Sequence changes in a minibinder against the glucose-specific EIIA component from Buchnera aphidicola

The target is the glucose-specific EIIA component of the PTS system from Buchnera aphidicola, and the binder is an 82-residue minibinder.

Target sequence: MNIKKQCILSPITGIVQNIYNIKNTVISQKKIIIHSNKKIIVSPCNGKIKNYSSKKIEFLIQSEYGAKILIKNKLFKKKHQKYTVVSMNKEFVSTCTGKILFVIHNANSNNEPIHILTTIKITCKKEISDPKKKLYKTQAGLTILAYI

Starting binder sequence: MKNEKVKLPSKKAIREVLEINLDFYQKDYKTLKKQIAEEKDPEYKAYLERFAKNTKEDVDLTERQLRTGKTDLKGVDVDDDD

Folding the sequences together gives this model.
């Protein structure tokens, strides 16, 4: 009988900056850092949102297959740019792959991009398998970051 | 070779993501083209043009993916698995 694996997909369209793998005897972790100038973040998996912080723009998602996925976002903008972050989800709500978690709206635009550094940390008791091809560019809701 | 089954997102979910992404990319591109037309500083204009090119590439890729139904998501090697 084949064991099904869950895909963990990229929450954002961007360029991979760094990938770190951390293992110990109990827990596997994978950390991926993506630089983006896009305005939407989507859920990387089916699961439940266990924690949300609007001030830090971060989500903790418990996946269906026992992984915890922490998504942290750091925004870099010019002093005069204004934006609004609109969360499409709340804590303790089920989410699915590709569902919008939040959107960044430029409030006053002269349309200069706001840059985002997105950190995805996958924590699982099971082994985290890498995708076959090395990651360079991601598409939100499409690019596979890991299998669990 | 290993026999592993991977649960992939549904075709409906993929299409919805592509449509959302395309809408945002198209709006960004339109806004950038207007800003570039108004920009007087040649170095900043060149910066915006590079950013617009990146955004146009995302528009074109996403449109192609919607039109053809082909994404790189299935680029996992299912044909490598007997």
């Amino acid at each position: 009988m084949n064991i099904k694996k869950q895909c963990i997909l990229s929450p954002i369209t961007g360029i991979v900056q760094n990938i770190y793998n951390i293992k110990n005897t109990v827990i596997s972790q994978k950390k991926i850092i993506i630089h983006s100038n896009k305005k939407i973040i989507v859920s990387p998996c089916n699961g439940k949102i266990k924690n949300y912080s609007s001030k830090k723009i971060e989500f903790l998602i418990q996946s269906e297959y026992g992984a915890k996925i922490l998504i942290k976002n750091k925004l870099f903008k010019k002093k005069h740019q204004k934006y609004t972050v609109v969360s499409m989800n709340k804590e303790f709500v089920s989410t699915c792959t590709g569902k919008i978690l939040f959107v960044i709206h430029n409030a006053n635009s002269n349309n200069e991009p706001i840059h985002i550094l997105t950190t995805i940390k996958i924590t699982c008791k099971k082994e985290i398998s890498d995708p076959k091809k090395k990651l360079y560019k991601t598409q939100a809701g499409l690019t596979i970051l890991a299998y669990i | 070779m290993k026999n592993e089954k991977v649960k992939l997102p549904s075709k409906k979910a993929i299409r919805e993501v592509l449509e959302i992404n395309l809408d945002f990319y198209q709006k960004d591109y339109k806004t950038l083209k207007k800003q570039i037309a108004e920009e007087k500083d040649p170095e900043y204009k060149a910066y915006l043009e590079r950013f617009a090119k990146n955004t146009k590439e995302d528009v074109d890729l996403t449109e192609r993916q919607l039109r053809t139904g082909k994404t790189d998501l299935k680029g996992v090697d299912v044909d490598d698995d007997d």

Every structure and every effect described here is computed by a structure prediction model, and none has been confirmed by experiment.

The first step introduces p.Phe24Asp/p.Asp77Asn. Phe24, in the binder's first helix, lies against Ile40 and Val103 of the target, while Asp77, in the C-terminal loop, has no lasting contact. With p.Phe24Asp/p.Asp77Asn in place, the target is predicted to be engaged much worse than by the starting design, which remains the working design. The model no longer places the binder with confidence. A likely reason is that aspartate puts a charge against two nonpolar target residues.

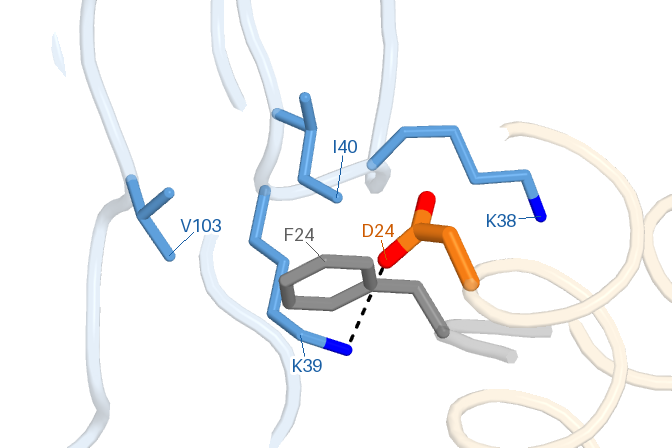
In this close-up of p.Phe24Asp, the old side chain is gray, the new one orange, and the target's Lys38, Lys39, Ile40 and Val103 blue. In every panel, a dashed line is a polar contact in that particular model; only those that persist from model to model count as bonds in the text.

The next step combines p.Asn54Asp/p.Asp77Leu. Asn54, in the second helix, hydrogen-bonds to the target's Lys38; Asp77 again starts without a lasting contact. Basically, p.Asn54Asp/p.Asp77Leu is predicted to push binding downward, and the starting design is retained. No reliable placement is obtained. The contacts do not explain this, since an acid near Lys38 might have been expected to suit it.

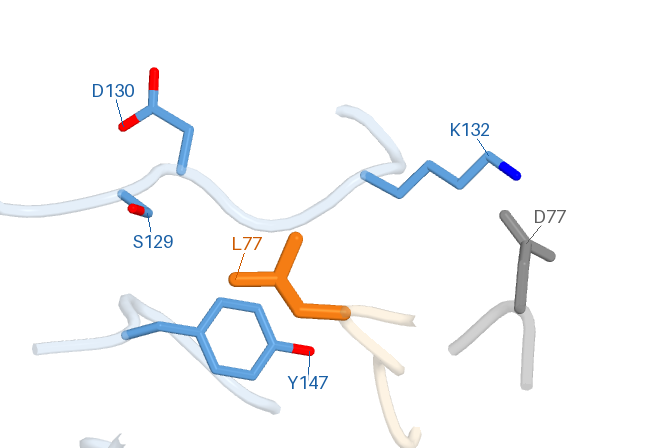
p.Asp77Leu, with the variant laid onto the earlier design's pose, near the target's Ser129, Asp130, Lys132 and Tyr147.

The third step tests p.Thr31Ser/p.Lys74Gln. Thr31, in the first helix, rests on the target's Asn111, and Lys74, in the C-terminal loop, touches nothing consistently. Should p.Thr31Ser/p.Lys74Gln be adopted, the target is predicted to be held more tightly, so the double mutant becomes the working design. Ser31 keeps only light contact with Asn110 and Asn111, whereas the Gln74 side chain hydrogen-bonds to the backbone of Lys132 and to Tyr147. These new polar contacts probably contribute, although the two mutations are not separated.

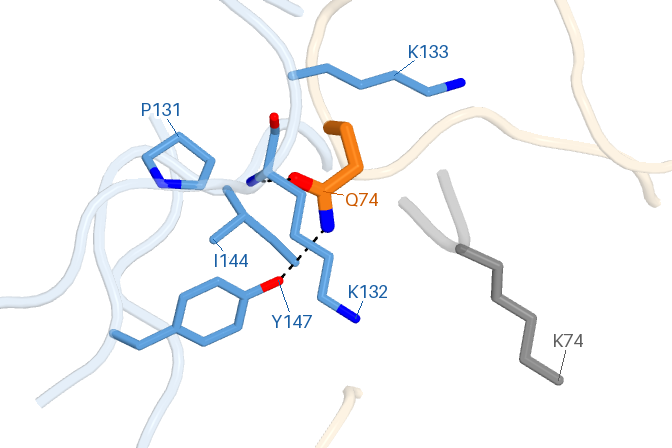
p.Lys74Gln, with the old binder laid onto the new pose, near the target's Pro131, Lys132, Lys133, Ile144 and Tyr147.

The following step brings in p.Tyr44Phe/p.Tyr47Trp, both in the second helix. Tyr44 lightly touches the target's Lys78, Gln81 and Pro113; Tyr47 lies against Lys78, Pro113 and His115 and hydrogen-bonds to His115. With p.Tyr44Phe/p.Tyr47Trp introduced, the predicted affinity of the binder for the target falls sharply, and the working design is unchanged. Confidence in the placement is lost. Both mutations remove a tyrosine hydroxyl, which may matter most at Tyr47, where it can serve the bond to His115.

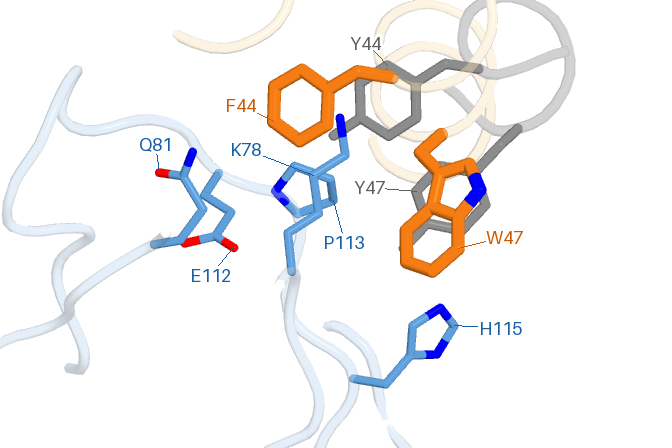
p.Tyr44Phe and p.Tyr47Trp near the target's Lys78, Gln81, Glu112, Pro113 and His115.

The fifth step joins p.Leu8Ala/p.Tyr25Trp/p.Gln74Phe. Leu8, in a loop, grazes the target's Cys7 and Ile144. Tyr25, in the first helix, hydrogen-bonds to Thr13 and also touches Lys38, and Gln74 makes the polar contacts described above. Predicted engagement of the target by the p.Leu8Ala/p.Tyr25Trp/p.Gln74Phe variant wanes severely, and the working design stands. The binder has no dependable pose. One plausible factor is that phenylalanine's side chain cannot replace the hydrogen bonds of Gln74.

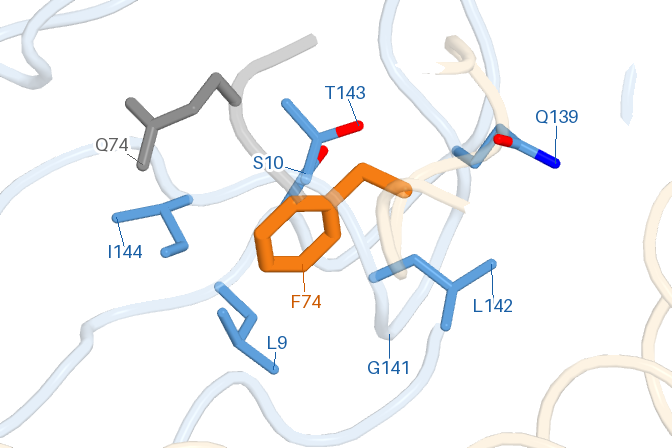
p.Gln74Phe, with the variant laid onto the earlier design's pose, near the target's Leu9, Ser10, Gln139, Gly141, Leu142, Thr143 and Ile144.

Next comes p.Leu32Met/p.Tyr44Val. Leu32, in the first helix, sits against the target's Pro113, and Tyr44 has its light contacts with Lys78, Gln81 and Pro113. The p.Leu32Met/p.Tyr44Val change is predicted to hurt binding, and it is not carried forward. Neither new side chain holds a lasting contact. Gln35 also loses its hydrogen bond to the backbone of Asn111, and Tyr47 its packing against His115. Valine is much smaller than tyrosine, which may explain the gap at position 44.

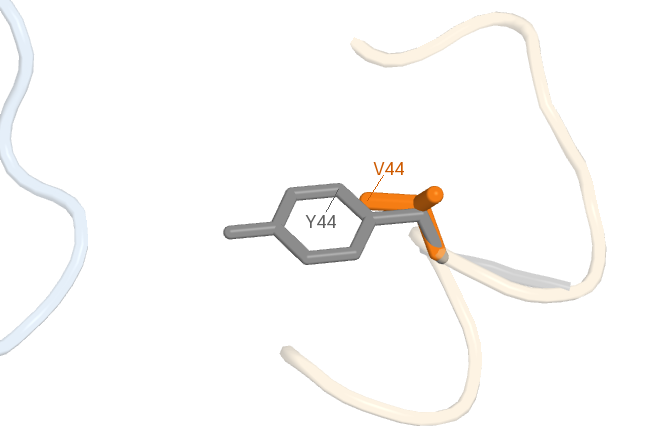
p.Tyr44Val, with the old binder laid onto the new pose and no target residue close enough to be drawn.

The seventh step applies p.Tyr47His/p.Gly75Ala. Tyr47 has the contacts with Lys78, Pro113 and His115 already noted, and Gly75, in the C-terminal loop, brushes Lys137 and Thr143. With p.Tyr47His/p.Gly75Ala in place, the target is predicted to be engaged far worse than by the working design, which is kept. The placement again becomes unreliable. Histidine is smaller than tyrosine and lacks its hydroxyl, a probable handicap here.

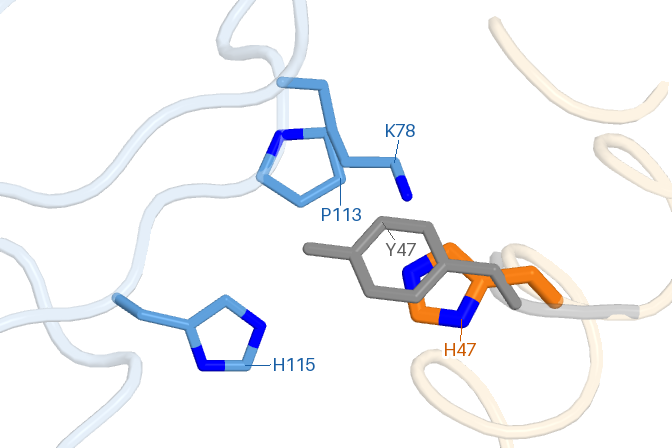
p.Tyr47His, with the variant laid onto the earlier design's pose, near the target's Lys78, Pro113 and His115.

The eighth step contains p.Lys2Arg/p.Asn21His/p.Asp58Glu. Lys2, near the N-terminus, has no lasting contact. The side chain of Asn21, in the first helix, hydrogen-bonds to the backbone of the target's Ala140, and Asp58, in the second helix, forms salt bridges with Lys38 and Lys137. Basically, p.Lys2Arg/p.Asn21His/p.Asp58Glu is predicted to push binding strongly downward, leaving the working design as it was. No confident interface remains. Histidine's greater bulk may not fit where Asn21 sits, but the mutations cannot be told apart.

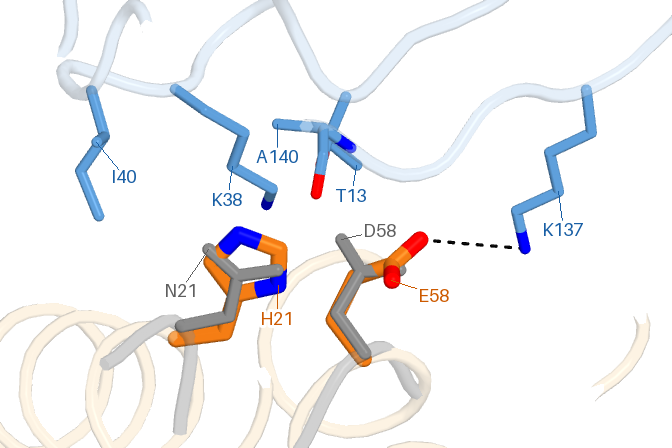
p.Asn21His and p.Asp58Glu near the target's Thr13, Lys38, Ile40, Lys137 and Ala140.

In the ninth step, p.Ser31Asn/p.Val76Tyr is examined. Ser31 lightly touches Asn110 and Asn111 of the target, and Val76, in the C-terminal loop, has no steady partner. Should p.Ser31Asn/p.Val76Tyr be adopted, the target is predicted to be held more weakly, and the working design persists. Asn31 does settle on Asn111, and Tyr76 grazes Ile144 and Tyr147. However, Gln35 loses its bond to the Asn111 backbone, and Leu73 its backbone bond and packing with Ile144. The larger side chains possibly disturb these neighbours.

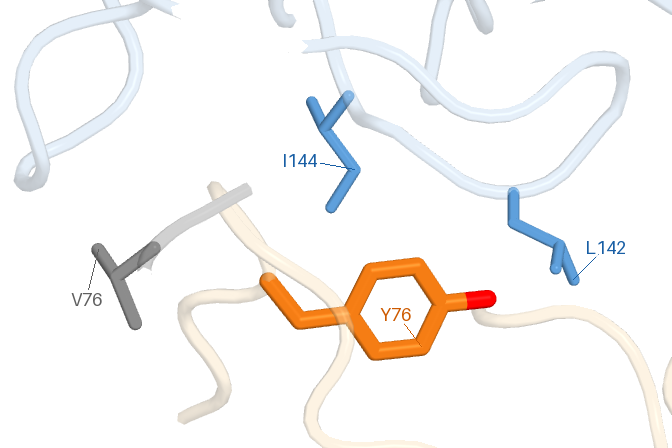
p.Val76Tyr, with the old binder laid onto the new pose, near the target's Leu142 and Ile144.

The tenth step pairs p.Lys7Tyr/p.Asp58Glu. Lys7, just after the first strand, forms a backbone hydrogen bond with the target's Lys5, and Asp58 bridges Lys38 and Lys137. With p.Lys7Tyr/p.Asp58Glu introduced, the predicted affinity of the binder for the target falls steeply, and the pair is dropped. The pose is not resolved with confidence. Glutamate keeps the charge of Asp58 but is longer, so the fit between the two lysines may suffer.

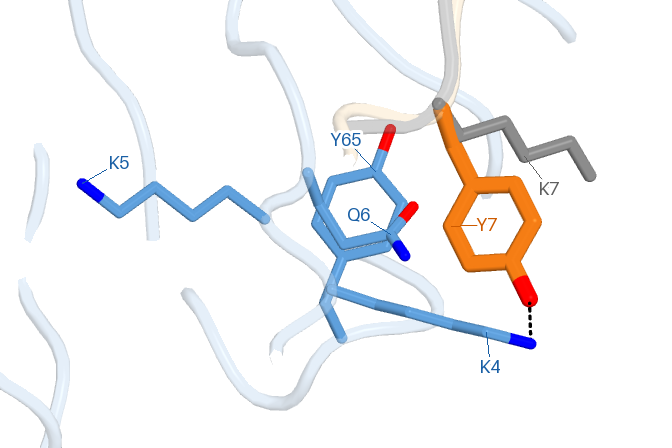
p.Lys7Tyr near the target's Lys4, Lys5, Gln6 and Tyr65.

The eleventh step makes p.Gln35Met/p.Thr71Val. The side chain of Gln35, in the first helix, hydrogen-bonds to the backbone of the target's Asn110 and Asn111; Thr71, in the loop after the second helix, has no lasting contact. Predicted engagement of the target by the p.Gln35Met/p.Thr71Val variant intensifies, and this variant becomes the working design. Met35 now rests on Asn110 and Glu112, and Val71 on Leu142, while Tyr47 loses its packing against His115. The nonpolar match between Val71 and Leu142 may help offset the lost polar contacts.

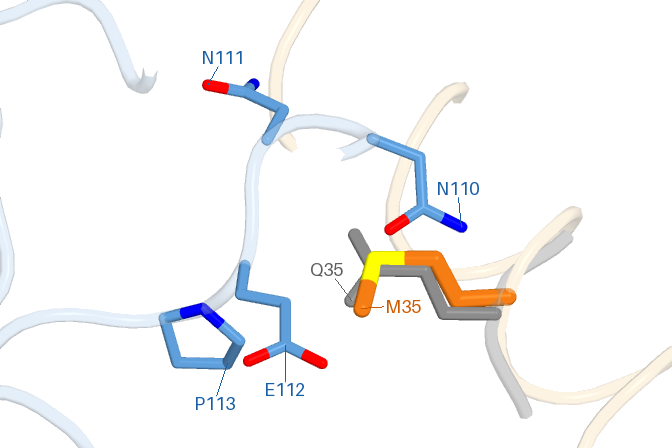
p.Gln35Met near the target's Asn110, Asn111, Glu112 and Pro113.

The twelfth step introduces p.Leu8Met/p.Tyr47Phe. Leu8 grazes Cys7 and Ile144 of the target, and Tyr47 lies on Pro113 and hydrogen-bonds to His115. The p.Leu8Met/p.Tyr47Phe change is predicted to hurt binding badly, and the working design is retained. Met8 makes firmer contact with Cys7 and Ile144, and Phe47 stays on Pro113, but the bond to His115 disappears, as does the salt bridge from Asp28 to Lys39. The missing hydroxyl at position 47 is a likely contributor.

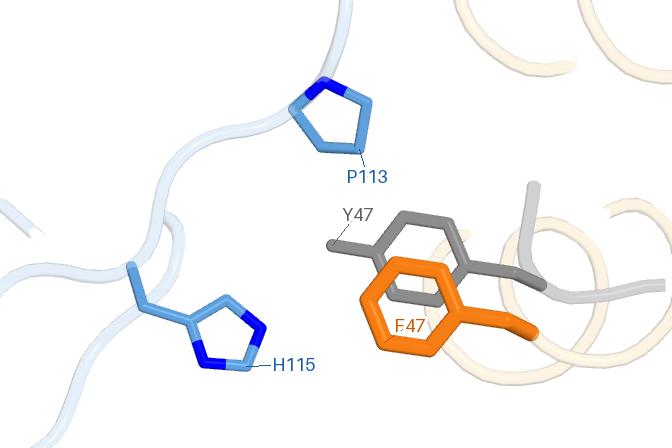
p.Tyr47Phe near the target's Pro113 and His115.

The thirteenth step alters the C-terminal loop through p.Gln74Asp/p.Val76Gly/p.Asp77Pro. Gln74 hydrogen-bonds to the Lys132 backbone and Tyr147 and touches Lys133; Val76 skims Lys134, Tyr136 and Lys137; Asp77 lies on Lys133. With p.Gln74Asp/p.Val76Gly/p.Asp77Pro in place, the target is predicted to be engaged about as well as by the working design, which is not replaced. Asp74 and Pro77 make only light contacts, Gly76 gains a backbone bond with Lys137, and the binder's Val78 reaches Ile15. Asp58 loses its bridge to Lys137, and Val71 its contact with Leu142. Gains and losses seem to balance.

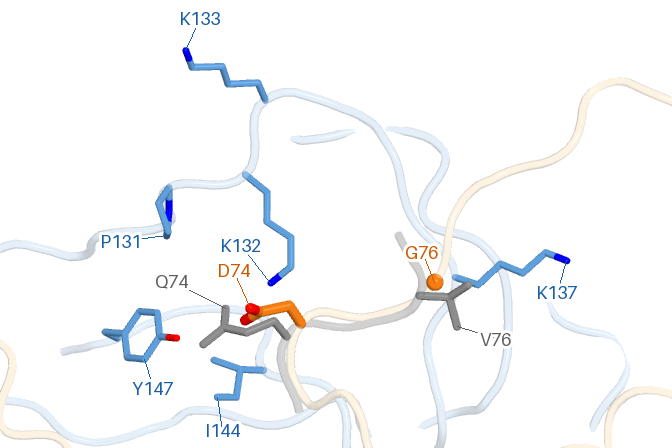
p.Gln74Asp and p.Val76Gly near the target's Pro131, Lys132, Lys133, Lys137, Ile144 and Tyr147.

The fourteenth step uses p.Tyr44Ala/p.Asp77Thr. Tyr44 lies against the target's Lys78 and Asp77 against Lys133. Basically, p.Tyr44Ala/p.Asp77Thr is predicted to push binding downward, and the working design continues. Both contacts vanish, and Met35 also leaves Asn110. Alanine is probably too short to replace tyrosine's reach to Lys78.

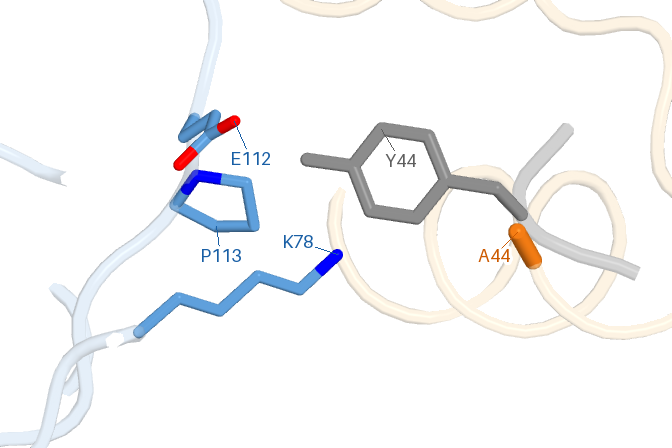
p.Tyr44Ala near the target's Lys78, Glu112 and Pro113.

The fifteenth step tries p.Glu4His/p.Met35Ile. Glu4, in the first strand, forms a salt bridge with the target's Lys5, and Met35 rests on Asn110 and Glu112. Should p.Glu4His/p.Met35Ile be adopted, the target is predicted to be held more weakly, so neither mutation is kept. His4 has no lasting contact, and Ile35 shifts to Asn111. Losing the negative charge opposite Lys5 is a plausible cause.

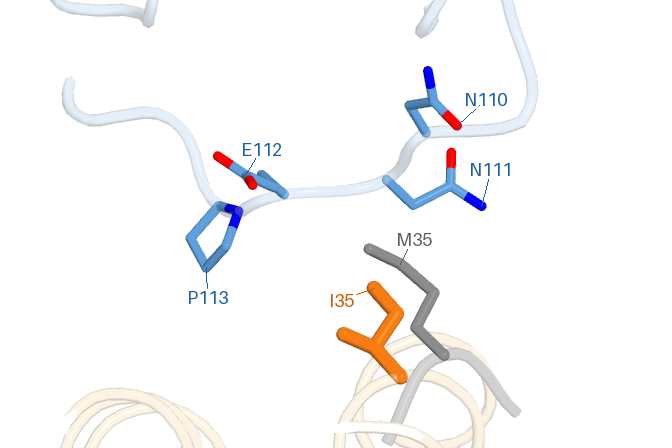
p.Met35Ile near the target's Asn110, Asn111, Glu112 and Pro113.

The sixteenth step sets p.Asn21Glu/p.Tyr47Met. Asn21 bonds through its side chain to the Ala140 backbone, and Tyr47 contacts Pro113 and His115. With p.Asn21Glu/p.Tyr47Met introduced, the predicted affinity of the binder for the target drops heavily, and the working design is unaltered. The model finds no trustworthy pose. Methionine offers neither the aromatic ring nor the hydroxyl of Tyr47, which may account for part of the loss.

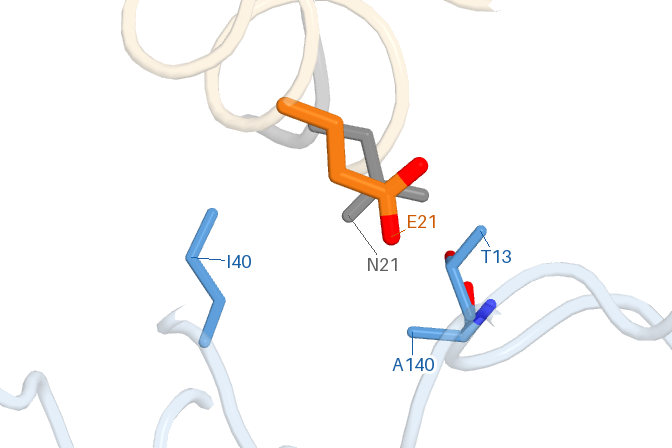
p.Asn21Glu near the target's Thr13, Ile40 and Ala140.

The seventeenth step assembles p.Lys7Val/p.Val17Thr/p.Leu73Met. Lys7 has its backbone bond with Lys5 of the target. Val17, in the first helix, touches Gly98, Gly141 and Leu142, and Leu73, in the C-terminal loop, lies on Leu142 and Ile144 and shares a backbone bond with Ile144. Predicted engagement of the target by the p.Lys7Val/p.Val17Thr/p.Leu73Met variant intensifies, and it becomes the working design. Val7 keeps the backbone bond and adds contacts with Lys4 and Gln6; Thr17 stays on Gly141 and Leu142; Met73 also reaches Leu9. Methionine's longer nonpolar side chain may favor that extra contact.

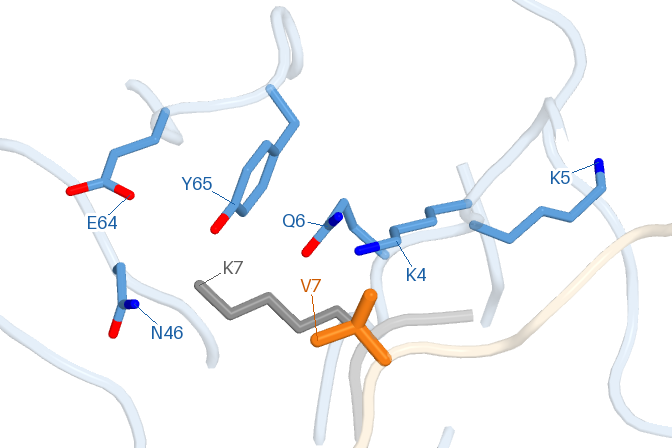
p.Lys7Val near the target's Lys4, Lys5, Gln6, Asn46, Glu64 and Tyr65.

This last variant is the best design overall, with a large predicted improvement over the start; whether it truly binds is unknown.

Final binder sequence: MKNEKVVLPSKKAIRETLEINLDFYQKDYKSLKKMIAEEKDPEYKAYLERFAKNTKEDVDLTERQLRTGKVDMQGVDVDDDD

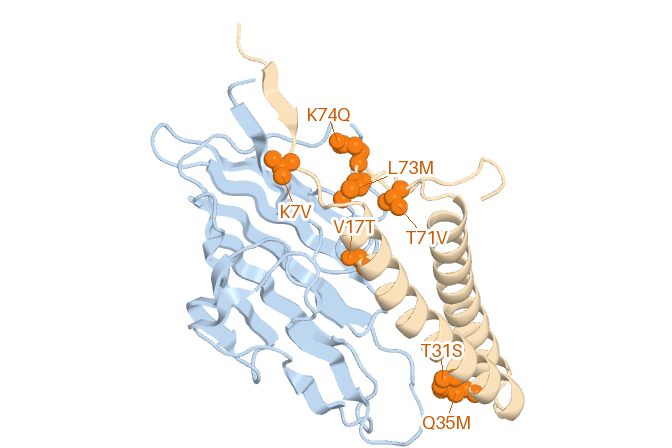
The whole final complex, with the target pale blue, the binder pale orange, and the side chains that differ from the start shown as orange spheres.

Taken together, the predictions favor a binder that meets this target with a first strand, two helices and a C-terminal loop. At position 47 they favor tyrosine: tryptophan, histidine, phenylalanine and methionine all accompany large predicted losses, though always beside another mutation. Position 44 also seems to want tyrosine, and position 24 a nonpolar aromatic residue rather than a charge against Ile40 and Val103. Asn21 and Asp58 are best left alone, since even the charge-conserving glutamate at 58 appears only in much weaker variants, again never by itself. An acid at position 4 suits Lys5. Position 35 accepts methionine, while isoleucine there is tested only alongside the loss of Glu4. Around Leu9, Leu142 and Ile144, nonpolar side chains at positions 71 and 73 look suitable. Position 74 favors a polar residue over phenylalanine, and the tail beyond it tolerates some change. What to avoid, on these predictions, is charge against the nonpolar patches, shortened side chains at the tyrosines, and added bulk where a small polar residue already bonds to the target's backbone.